Q: The target is the bifunctional inhibitor/plant lipid transfer protein/seed storage helical domain-containing protein from Pisum sativum.

Target sequence: MKKQQMKLGSLLLLVVLMMSCRLKLSNGMSLCNMNEDGLDACKPSVTQPEPTKPTPKCCEALTGADLQCLCSYKNSAELPLLGIDPTLAASLPKECNLTPPANCD

Starting minibinder: SPEKIAAADKAAAALLKEAKEKFLASPPDKFPEILEEFKAKMPIVMDEHGLDDPEEREKMFEEKSFILYLIAKEVANQ

Co-folded model of the target and the binder:
Amino acid sequence: MKKQQMKLGSLLLLVVLMMSCRLKLSNGMSLCNMNEDGLDACKPSVTQPEPTKPTPKCCEALTGADLQCLCSYKNSAELPLLGIDPTLAASLPKECNLTPPANCD
Amino acid sequence: SPEKIAAADKAAAALLKEAKEKFLASPPDKFPEILEEFKAKMPIVMDEHGLDDPEEREKMFEEKSFILYLIAKEVANQ
């Protein structure tokens, strides 16, 4: 119920925000080769206090992601601002049976 | 230089934190004004830290703007 009502208002707000920031209007908006849909799919697995196991959609997004680029964010201040737990995010590739980058301990 | 990029990145993170605090304190119809303020401040931050390469500036601006959009979406969905 809340998600459906919030979804309509959120969509209009998102369009206005994108135009105000003059962000690219293409499907090329991504972080480390993960678009908004991929990031949303993985968010429950990297959020405290009760992270869930990653879904197939999340693991598919990580398979296509630039894991070295994601590793560069492990100590960033941006992860807490997005509500992402850095420790959970660092272990997520292993949860999807992916090989983490060598210098991403 | 890597040192200049790292310093500018830290300053950009401070701007993102400031913007999130404003999102949390404001109704959503004020969010476009907050985003415009961030957009105006980012070139100043990059100038202050000597980021002169246009490709590096565009990359940082696009990355931080996308992150700010994700922050705004997160706040609006609460």

Every structure and outcome here comes from computation, not from measurement.

The first step is K20W/P28F. The binder's Lys20, in helix 1, lies against target Leu81 and hydrogen-bonds to its backbone, while Pro28, in helix 2, touches target Leu13. What happens?

A: The pair is predicted to destabilize the complex, so the starting design remains the parent. Trp20 spreads over target Ala77, Glu78 and Leu81 and hydrogen-bonds to Glu78, but the backbone bond disappears. Phe28 finds no lasting partner, and the binder shifts. Either replacement could be responsible.

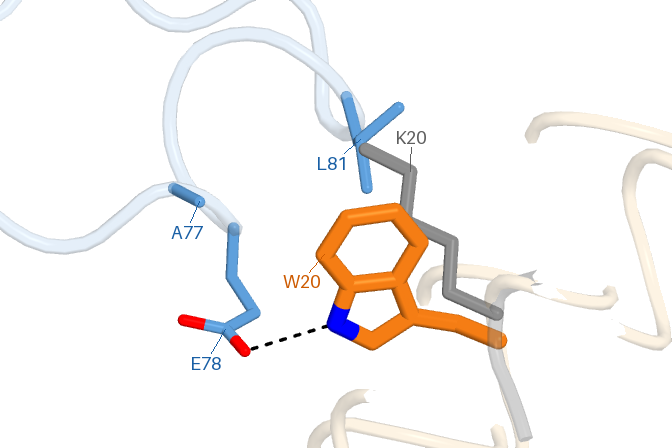
K20W beside target Ala77, Glu78 and Leu81, with the old binder overlaid on the new pose, the old side chain gray, the new one orange and target residues blue. Each close-up shows one of several predicted models, with close polar atoms joined by dashes; the text counts only contacts that most of the models share.

Q: What about E63R/E74H, both in helix 3? Glu63 only grazes target Tyr73, and Glu74 forms a salt bridge with target Lys43.

A: This is a predicted gain, and it becomes the parent. Arg63 rests on target Leu31. His74 hydrogen-bonds to the target's Lys43 and Leu82 backbone, and also packs against Leu82. A ring offering both polar bonds and a flat face may suit this mixed surface, although the two replacements share the credit.

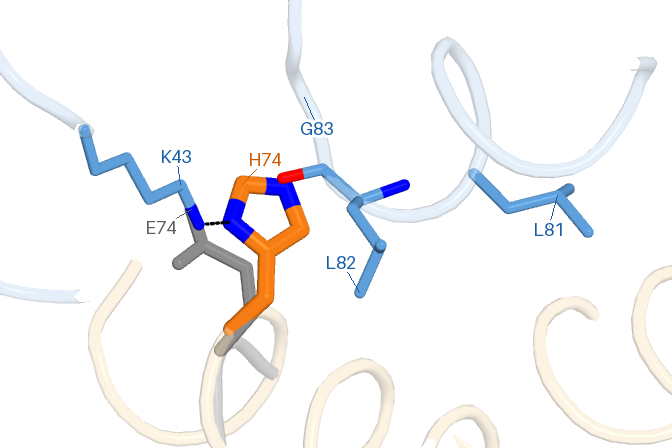
E74H with target Lys43, Leu81, Leu82 and Gly83.

Q: Next is F66Y/K73H, also in helix 3. Phe66 sits among target Met29, Ser30, Leu31, Glu36 and Leu39. Lys73 touches target Leu14 and forms salt bridges with Glu36 and Asp40.

A: The predicted loss is large, and the parent stays. Tyr66 keeps target Met29, Ser30 and Leu31 and adds Leu23, but leaves Glu36 and Leu39. His73 hardly reaches the two acids. Histidine is shorter than lysine and mostly neutral, so the missing salt bridges plausibly contribute.

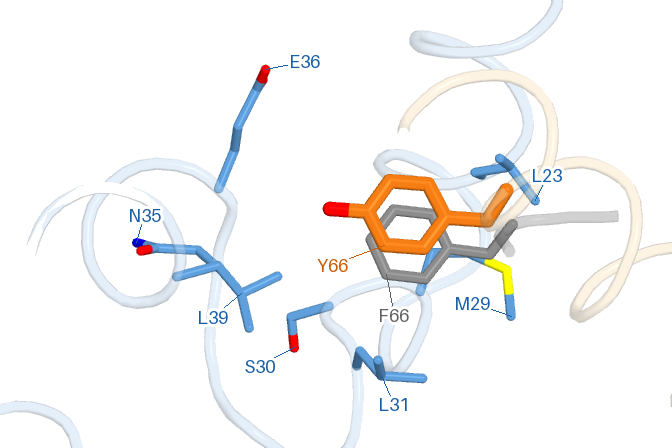
F66Y among target Leu23, Met29, Ser30, Leu31, Glu36 and Leu39.

Q: How does L35M/A76K fare? Leu35, in helix 2, lies on target Leu17, Ser20 and Cys21. Ala76, near the binder's C-terminus, has no consistent partner.

A: It is predicted to stabilize the complex, and both replacements are carried forward. The pose shifts, yet neither Met35 nor Lys76 keeps a regular hold on the target, so the contacts leave the gain unexplained.

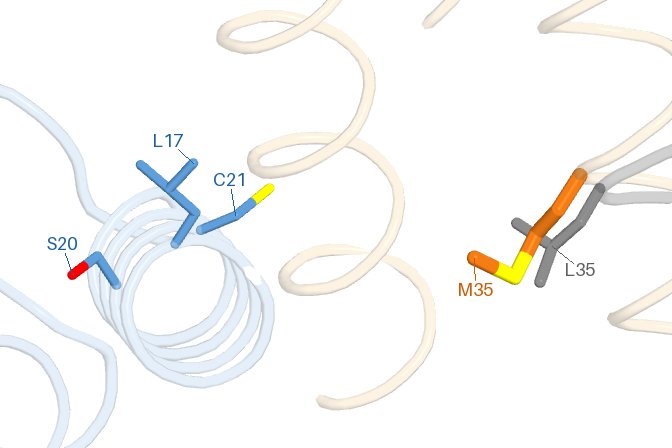
L35M with target Leu17, Ser20 and Cys21.

Q: Now R63M/I67V. In this parent, Arg63 just brushes target Cys69 and Tyr73, while Ile67, a turn further along helix 3, packs against target Leu31 and Tyr73.

A: A predicted loss, so neither is kept. Met63 reaches target Leu31, but Val67 gives up both of isoleucine's partners and only skims Glu78 and Leu82. Valine may be too short to span this hydrophobic patch, though its effect is not separated from that of Met63.

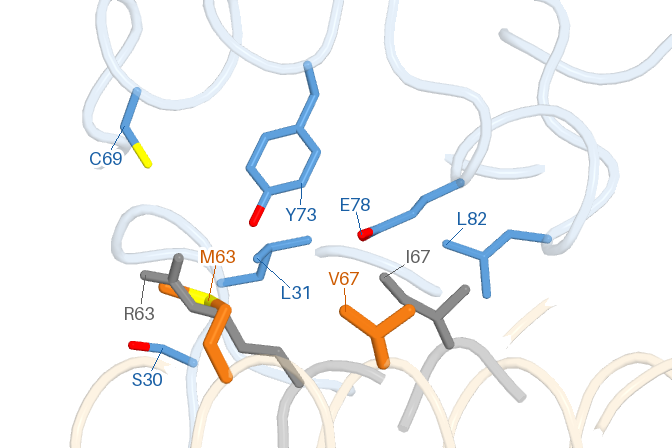
I67V and R63M near target Leu31, Cys69, Tyr73, Glu78 and Leu82.

Q: And I67R/L70F? Ile67 has those same partners, and Leu70, also in helix 3, makes only faint contact with target Glu36, Leu39 and Leu82.

A: The pair is predicted to destabilize the complex severely and is dropped. No reliable pose emerges, so new contacts cannot be assigned. A charge in a hydrophobic patch or a bulky ring in limited space could each be costly, but both are conjecture.

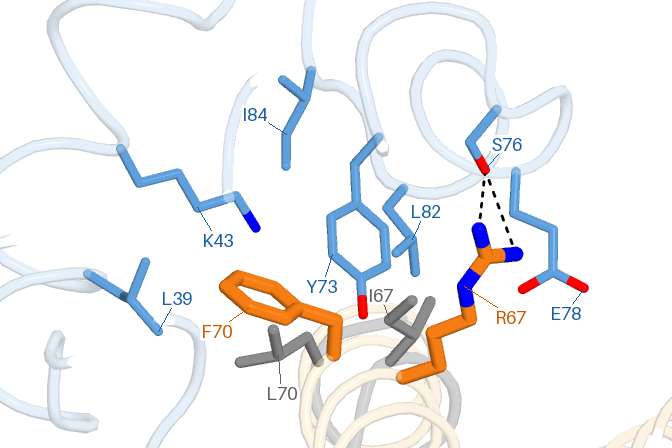
I67R and L70F with target Leu39, Lys43, Tyr73, Glu78 and Leu82.

Q: L16R is a single replacement in helix 1, where Leu16 leans on target Glu78. What is the result?

A: It brings a large predicted loss, leaving the parent unchanged. Arg16 still packs against target Glu78 and even adds a salt bridge, so the contacts do not account for the result. The cost of stripping water from the charges, or of removing a leucine that supports the binder's fold, may outweigh the new pairing.

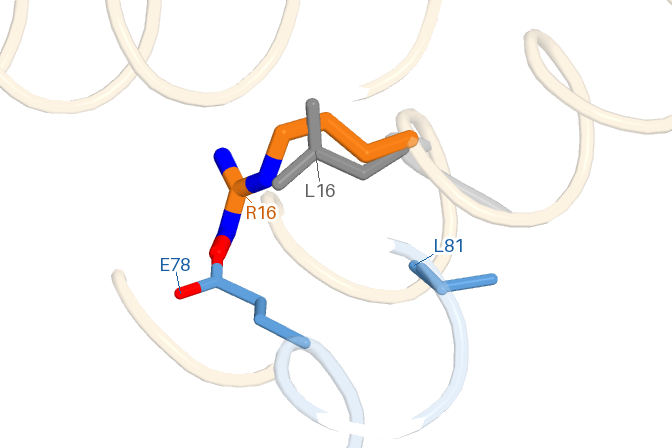
L16R next to target Glu78 and Leu81.

Q: What does R63L do by itself, given Arg63's light contact with target Cys69 and Tyr73?

A: The predicted stability is essentially unchanged, and the parent keeps Arg63. Leu63 merely grazes target Met29, Ser30, Leu31 and Tyr73. Neither side chain engages firmly, which suggests that the charge here matters little.

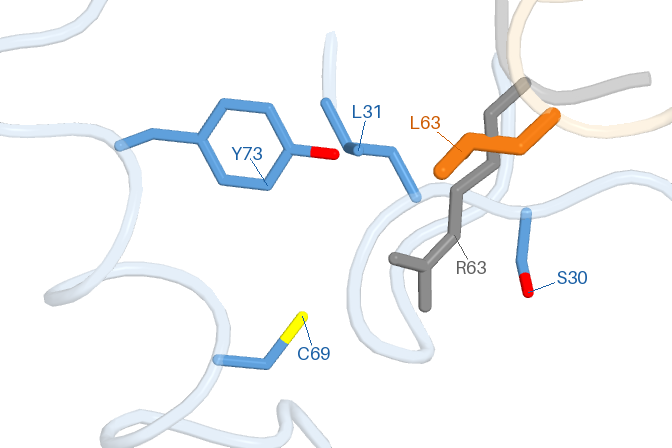
R63L near target Ser30, Leu31, Cys69 and Tyr73.

Q: Then comes K20I/K73R. Lys20 has its packing and backbone bond with target Leu81, and Lys73 lies against target Glu36 while pairing with both Glu36 and Asp40.

A: This is predicted to destabilize the complex greatly, and it is set aside. Arg73 preserves both salt bridges. Ile20 still touches target Leu81, but its side chain cannot hydrogen-bond, and the binder's Ala13 and Leu16 come away from target Glu78. Lys20 may therefore anchor helix 1, although a cost from arginine cannot be excluded.

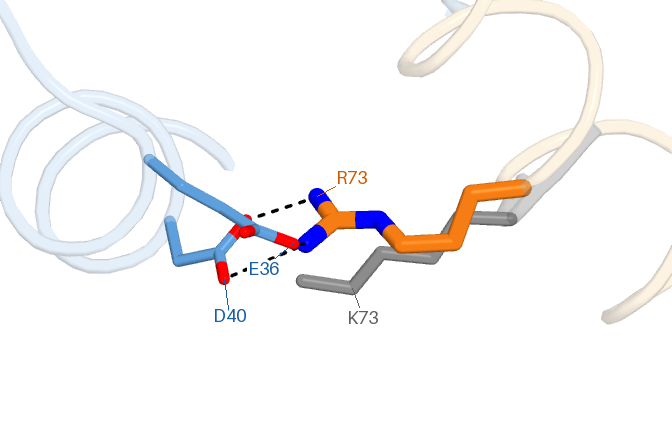
K73R facing target Glu36 and Asp40.

Q: What about A13I? Ala13, in helix 1, rests against target Glu78.

A: The replacement gives a predicted gain and joins the parent. Ile13 has the same partner, and its larger side chain probably covers more of the glutamate's nonpolar stem. A charged residue can offer a packing surface as well as a charge.

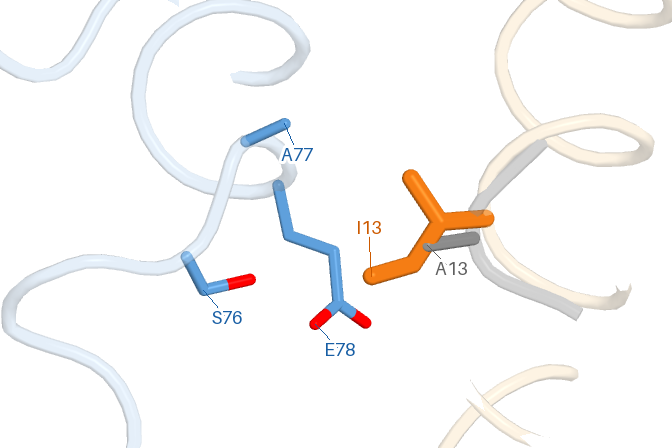
A13I beside target Ser76, Ala77 and Glu78.

Q: Next is R63L/Y69R. Arg63 now rests on target Leu31, and Tyr69, in helix 3, both packs against target Glu36 and hydrogen-bonds to it.

A: The outcome is a predicted loss, and the parent stands. Arg69 forms a salt bridge with target Glu36 but lacks the ring's packing. Leu63 makes only glancing contacts, and binder Ile67 loses target Leu31. Since R63L made little difference in the previous parent, removing the tyrosine is the likelier cause.

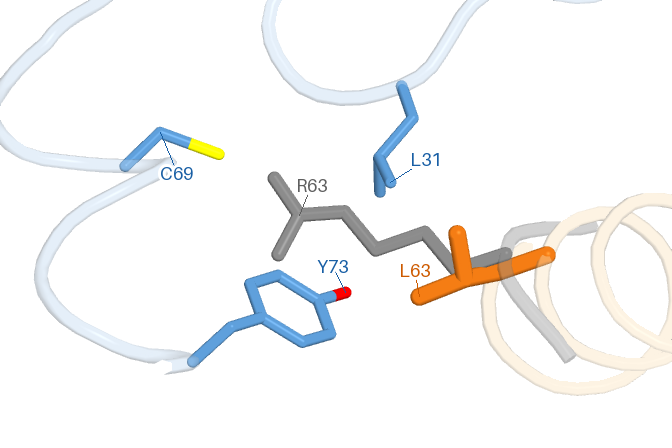
R63L with target Leu31, Cys69 and Tyr73.

Q: How about I13V/F66Y? Ile13 lies on target Glu78, and Phe66 occupies its site among target Met29, Ser30, Leu31, Glu36 and Leu39.

A: Together they are predicted to destabilize the complex, so neither stays. Val13 still touches target Glu78, with less bulk. Tyr66 keeps most of the packing and hydrogen-bonds to the target backbone at Met29 and Glu36, but binder Arg63 and Ile67 both lose target Leu31. Accommodating the hydroxyl may displace these neighbors, and the smaller valine may add to the cost.

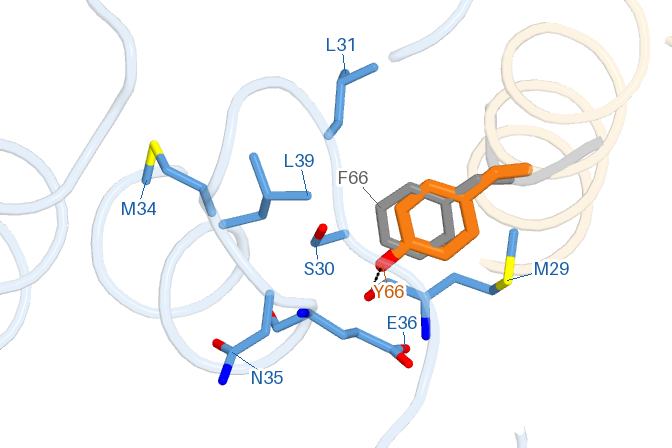
F66Y surrounded by target Met29, Ser30, Leu31, Glu36 and Leu39.

Q: L70V shortens a side chain that has only marginal contact with target Glu36, Leu39 and Leu82. Does it matter?

A: It produces a predicted loss, and Leu70 is retained. Val70 and binder Ile67 both come to rest on target Leu82, while binder Ile71 and His74 lose their packing there. Leucine may set the spacing for its neighbors, and it also favors a helix more than valine does.

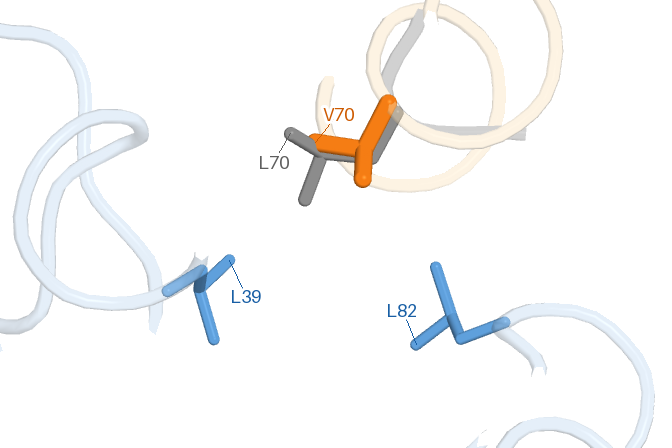
L70V near target Leu39 and Leu82, with the old binder overlaid on the new pose.

Q: Now R63M/F66S, which replaces the arginine on target Leu31 and the ring that stretches from target Met29 to Leu39.

A: The complex is predicted to be less stable, and the parent is kept. Met63 lies on target Tyr73. Ser66 touches target Met29 and hydrogen-bonds to the Ser30 backbone, but no longer packs on Leu31, Glu36 or Leu39. Binder Leu70 picks up target Met29 and Leu39, apparently without making up for the ring.

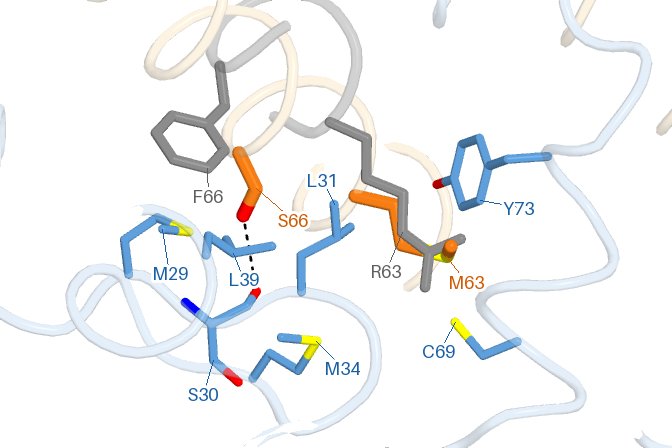
F66S and R63M with target Met29, Ser30, Leu31, Leu39 and Tyr73.

Q: What follows from A7E/I13A? Ala7, early in helix 1, has no regular target contact, whereas Ile13 packs against target Glu78.

A: A predicted loss follows, and both are discarded. Glu7 also finds no lasting partner, and Ala13 still touches target Glu78. Because this undoes the earlier A13I gain, reduced coverage of the glutamate is the simplest reading.

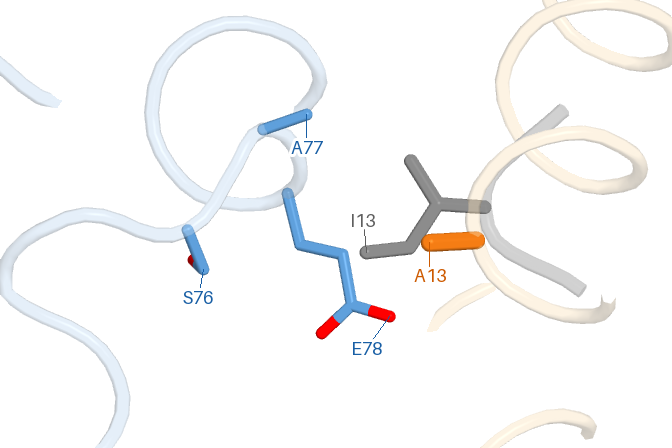
I13A beside target Ser76, Ala77 and Glu78.

Q: F66Q changes only the ring that contacts target Met29, Ser30, Leu31, Glu36 and Leu39. How does it compare?

A: It is predicted to destabilize the complex, so Phe66 remains. Like serine, Gln66 touches target Met29 and bonds to the Ser30 backbone, and binder Arg63 loses target Leu31. With no second replacement involved, this is the clearest sign that a hydrogen bond does not substitute for broad nonpolar packing here.

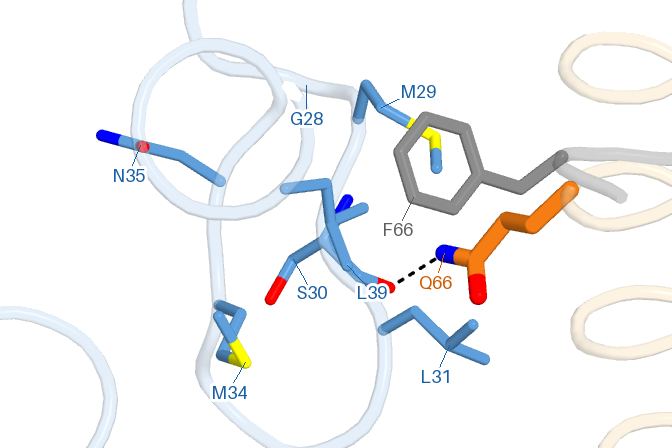
F66Q near target Met29, Ser30, Leu31 and Leu39.

Q: And F66H/I71M? Phe66 has the same partners, while Ile71, further along helix 3, lies across target Leu81 and Leu82.

A: The predicted loss is steep, and the parent holds. His66 keeps target Met29, Ser30 and Leu31 and bonds to the Ser30 backbone, but misses Glu36 and Leu39. Met71 retains only target Leu81, and binder Arg63 and Ile67 leave target Leu31. Two hydrophobic patches loosen at once, which may explain the size of the loss.

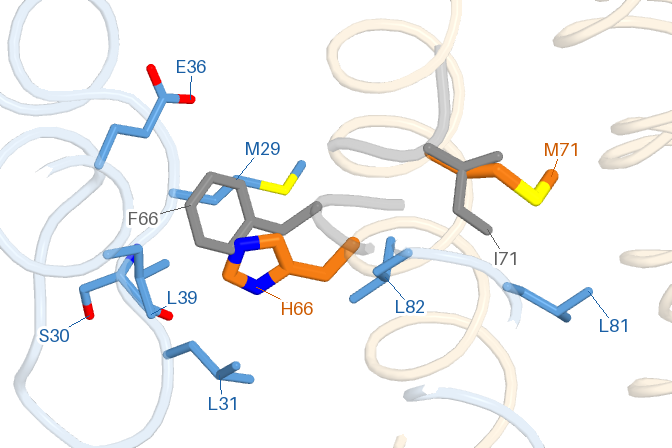
F66H and I71M with target Met29, Ser30, Leu31, Leu39, Leu81 and Leu82.

Q: What about F66Y/Y69W? Both old rings touch target Glu36, Phe66 as part of its broad site and Tyr69 with a hydrogen bond as well.

A: This is predicted to destabilize the complex substantially, and it is not adopted. Tyr66 keeps most of its packing and bonds to the target Glu36 backbone, but binder Arg63 and Ile67 again lose target Leu31. Trp69 lies on Glu36 without the hydrogen bond. That missing bond and the added bulk could both contribute.

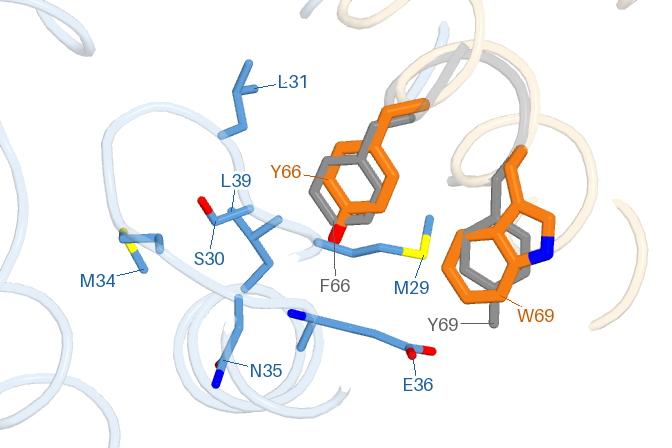
F66Y among target Met29, Ser30, Leu31, Asn35, Glu36 and Leu39.

Q: Which design is best overall?

A: The one carrying A13I/L35M/E63R/E74H/A76K. It shows a large predicted gain over the start, and its interface is modelled with confidence.

Its sequence is: SPEKIAAADKAAIALLKEAKEKFLASPPDKFPEIMEEFKAKMPIVMDEHGLDDPEEREKMFERKSFILYLIAKHVKNQ

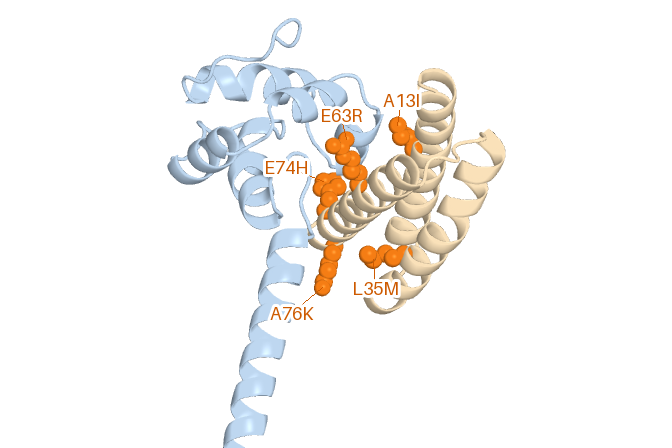
The whole final complex, with the target pale blue, the binder pale orange and the side chains that differ from the start as orange spheres.

Q: What does this target want from a binder?

A: The predictions favor an interface carried by helices 3 and 1. On helix 3, they favor Phe66 against target Met29, Leu31 and Leu39, Ile67 on target Leu31 and Tyr73, and Ile71 across target Leu81 and Leu82, with leucine at 70. Around that hydrophobic center, Tyr69 packs and bonds with target Glu36, Lys73 pairs with Glu36 and Asp40, Lys64 pairs with Glu78, and His74 links Lys43 and Leu82. Position 63 appears more tolerant.

On helix 1, they favor sizeable aliphatic side chains at 13 and 16 against target Glu78, and Lys20 bonding to the target Leu81 backbone. The preferences at 20, 67, 69, 71, 73 and 74 rest on paired replacements and are less certain, and those at 64 and elsewhere untested rest on contacts alone.

The predictions argue against polar groups at 66, shorter side chains at 13, 67 or 70, and trading packing residues for arginine. At 16 and 69, even a new salt bridge to a target acid comes with a predicted loss.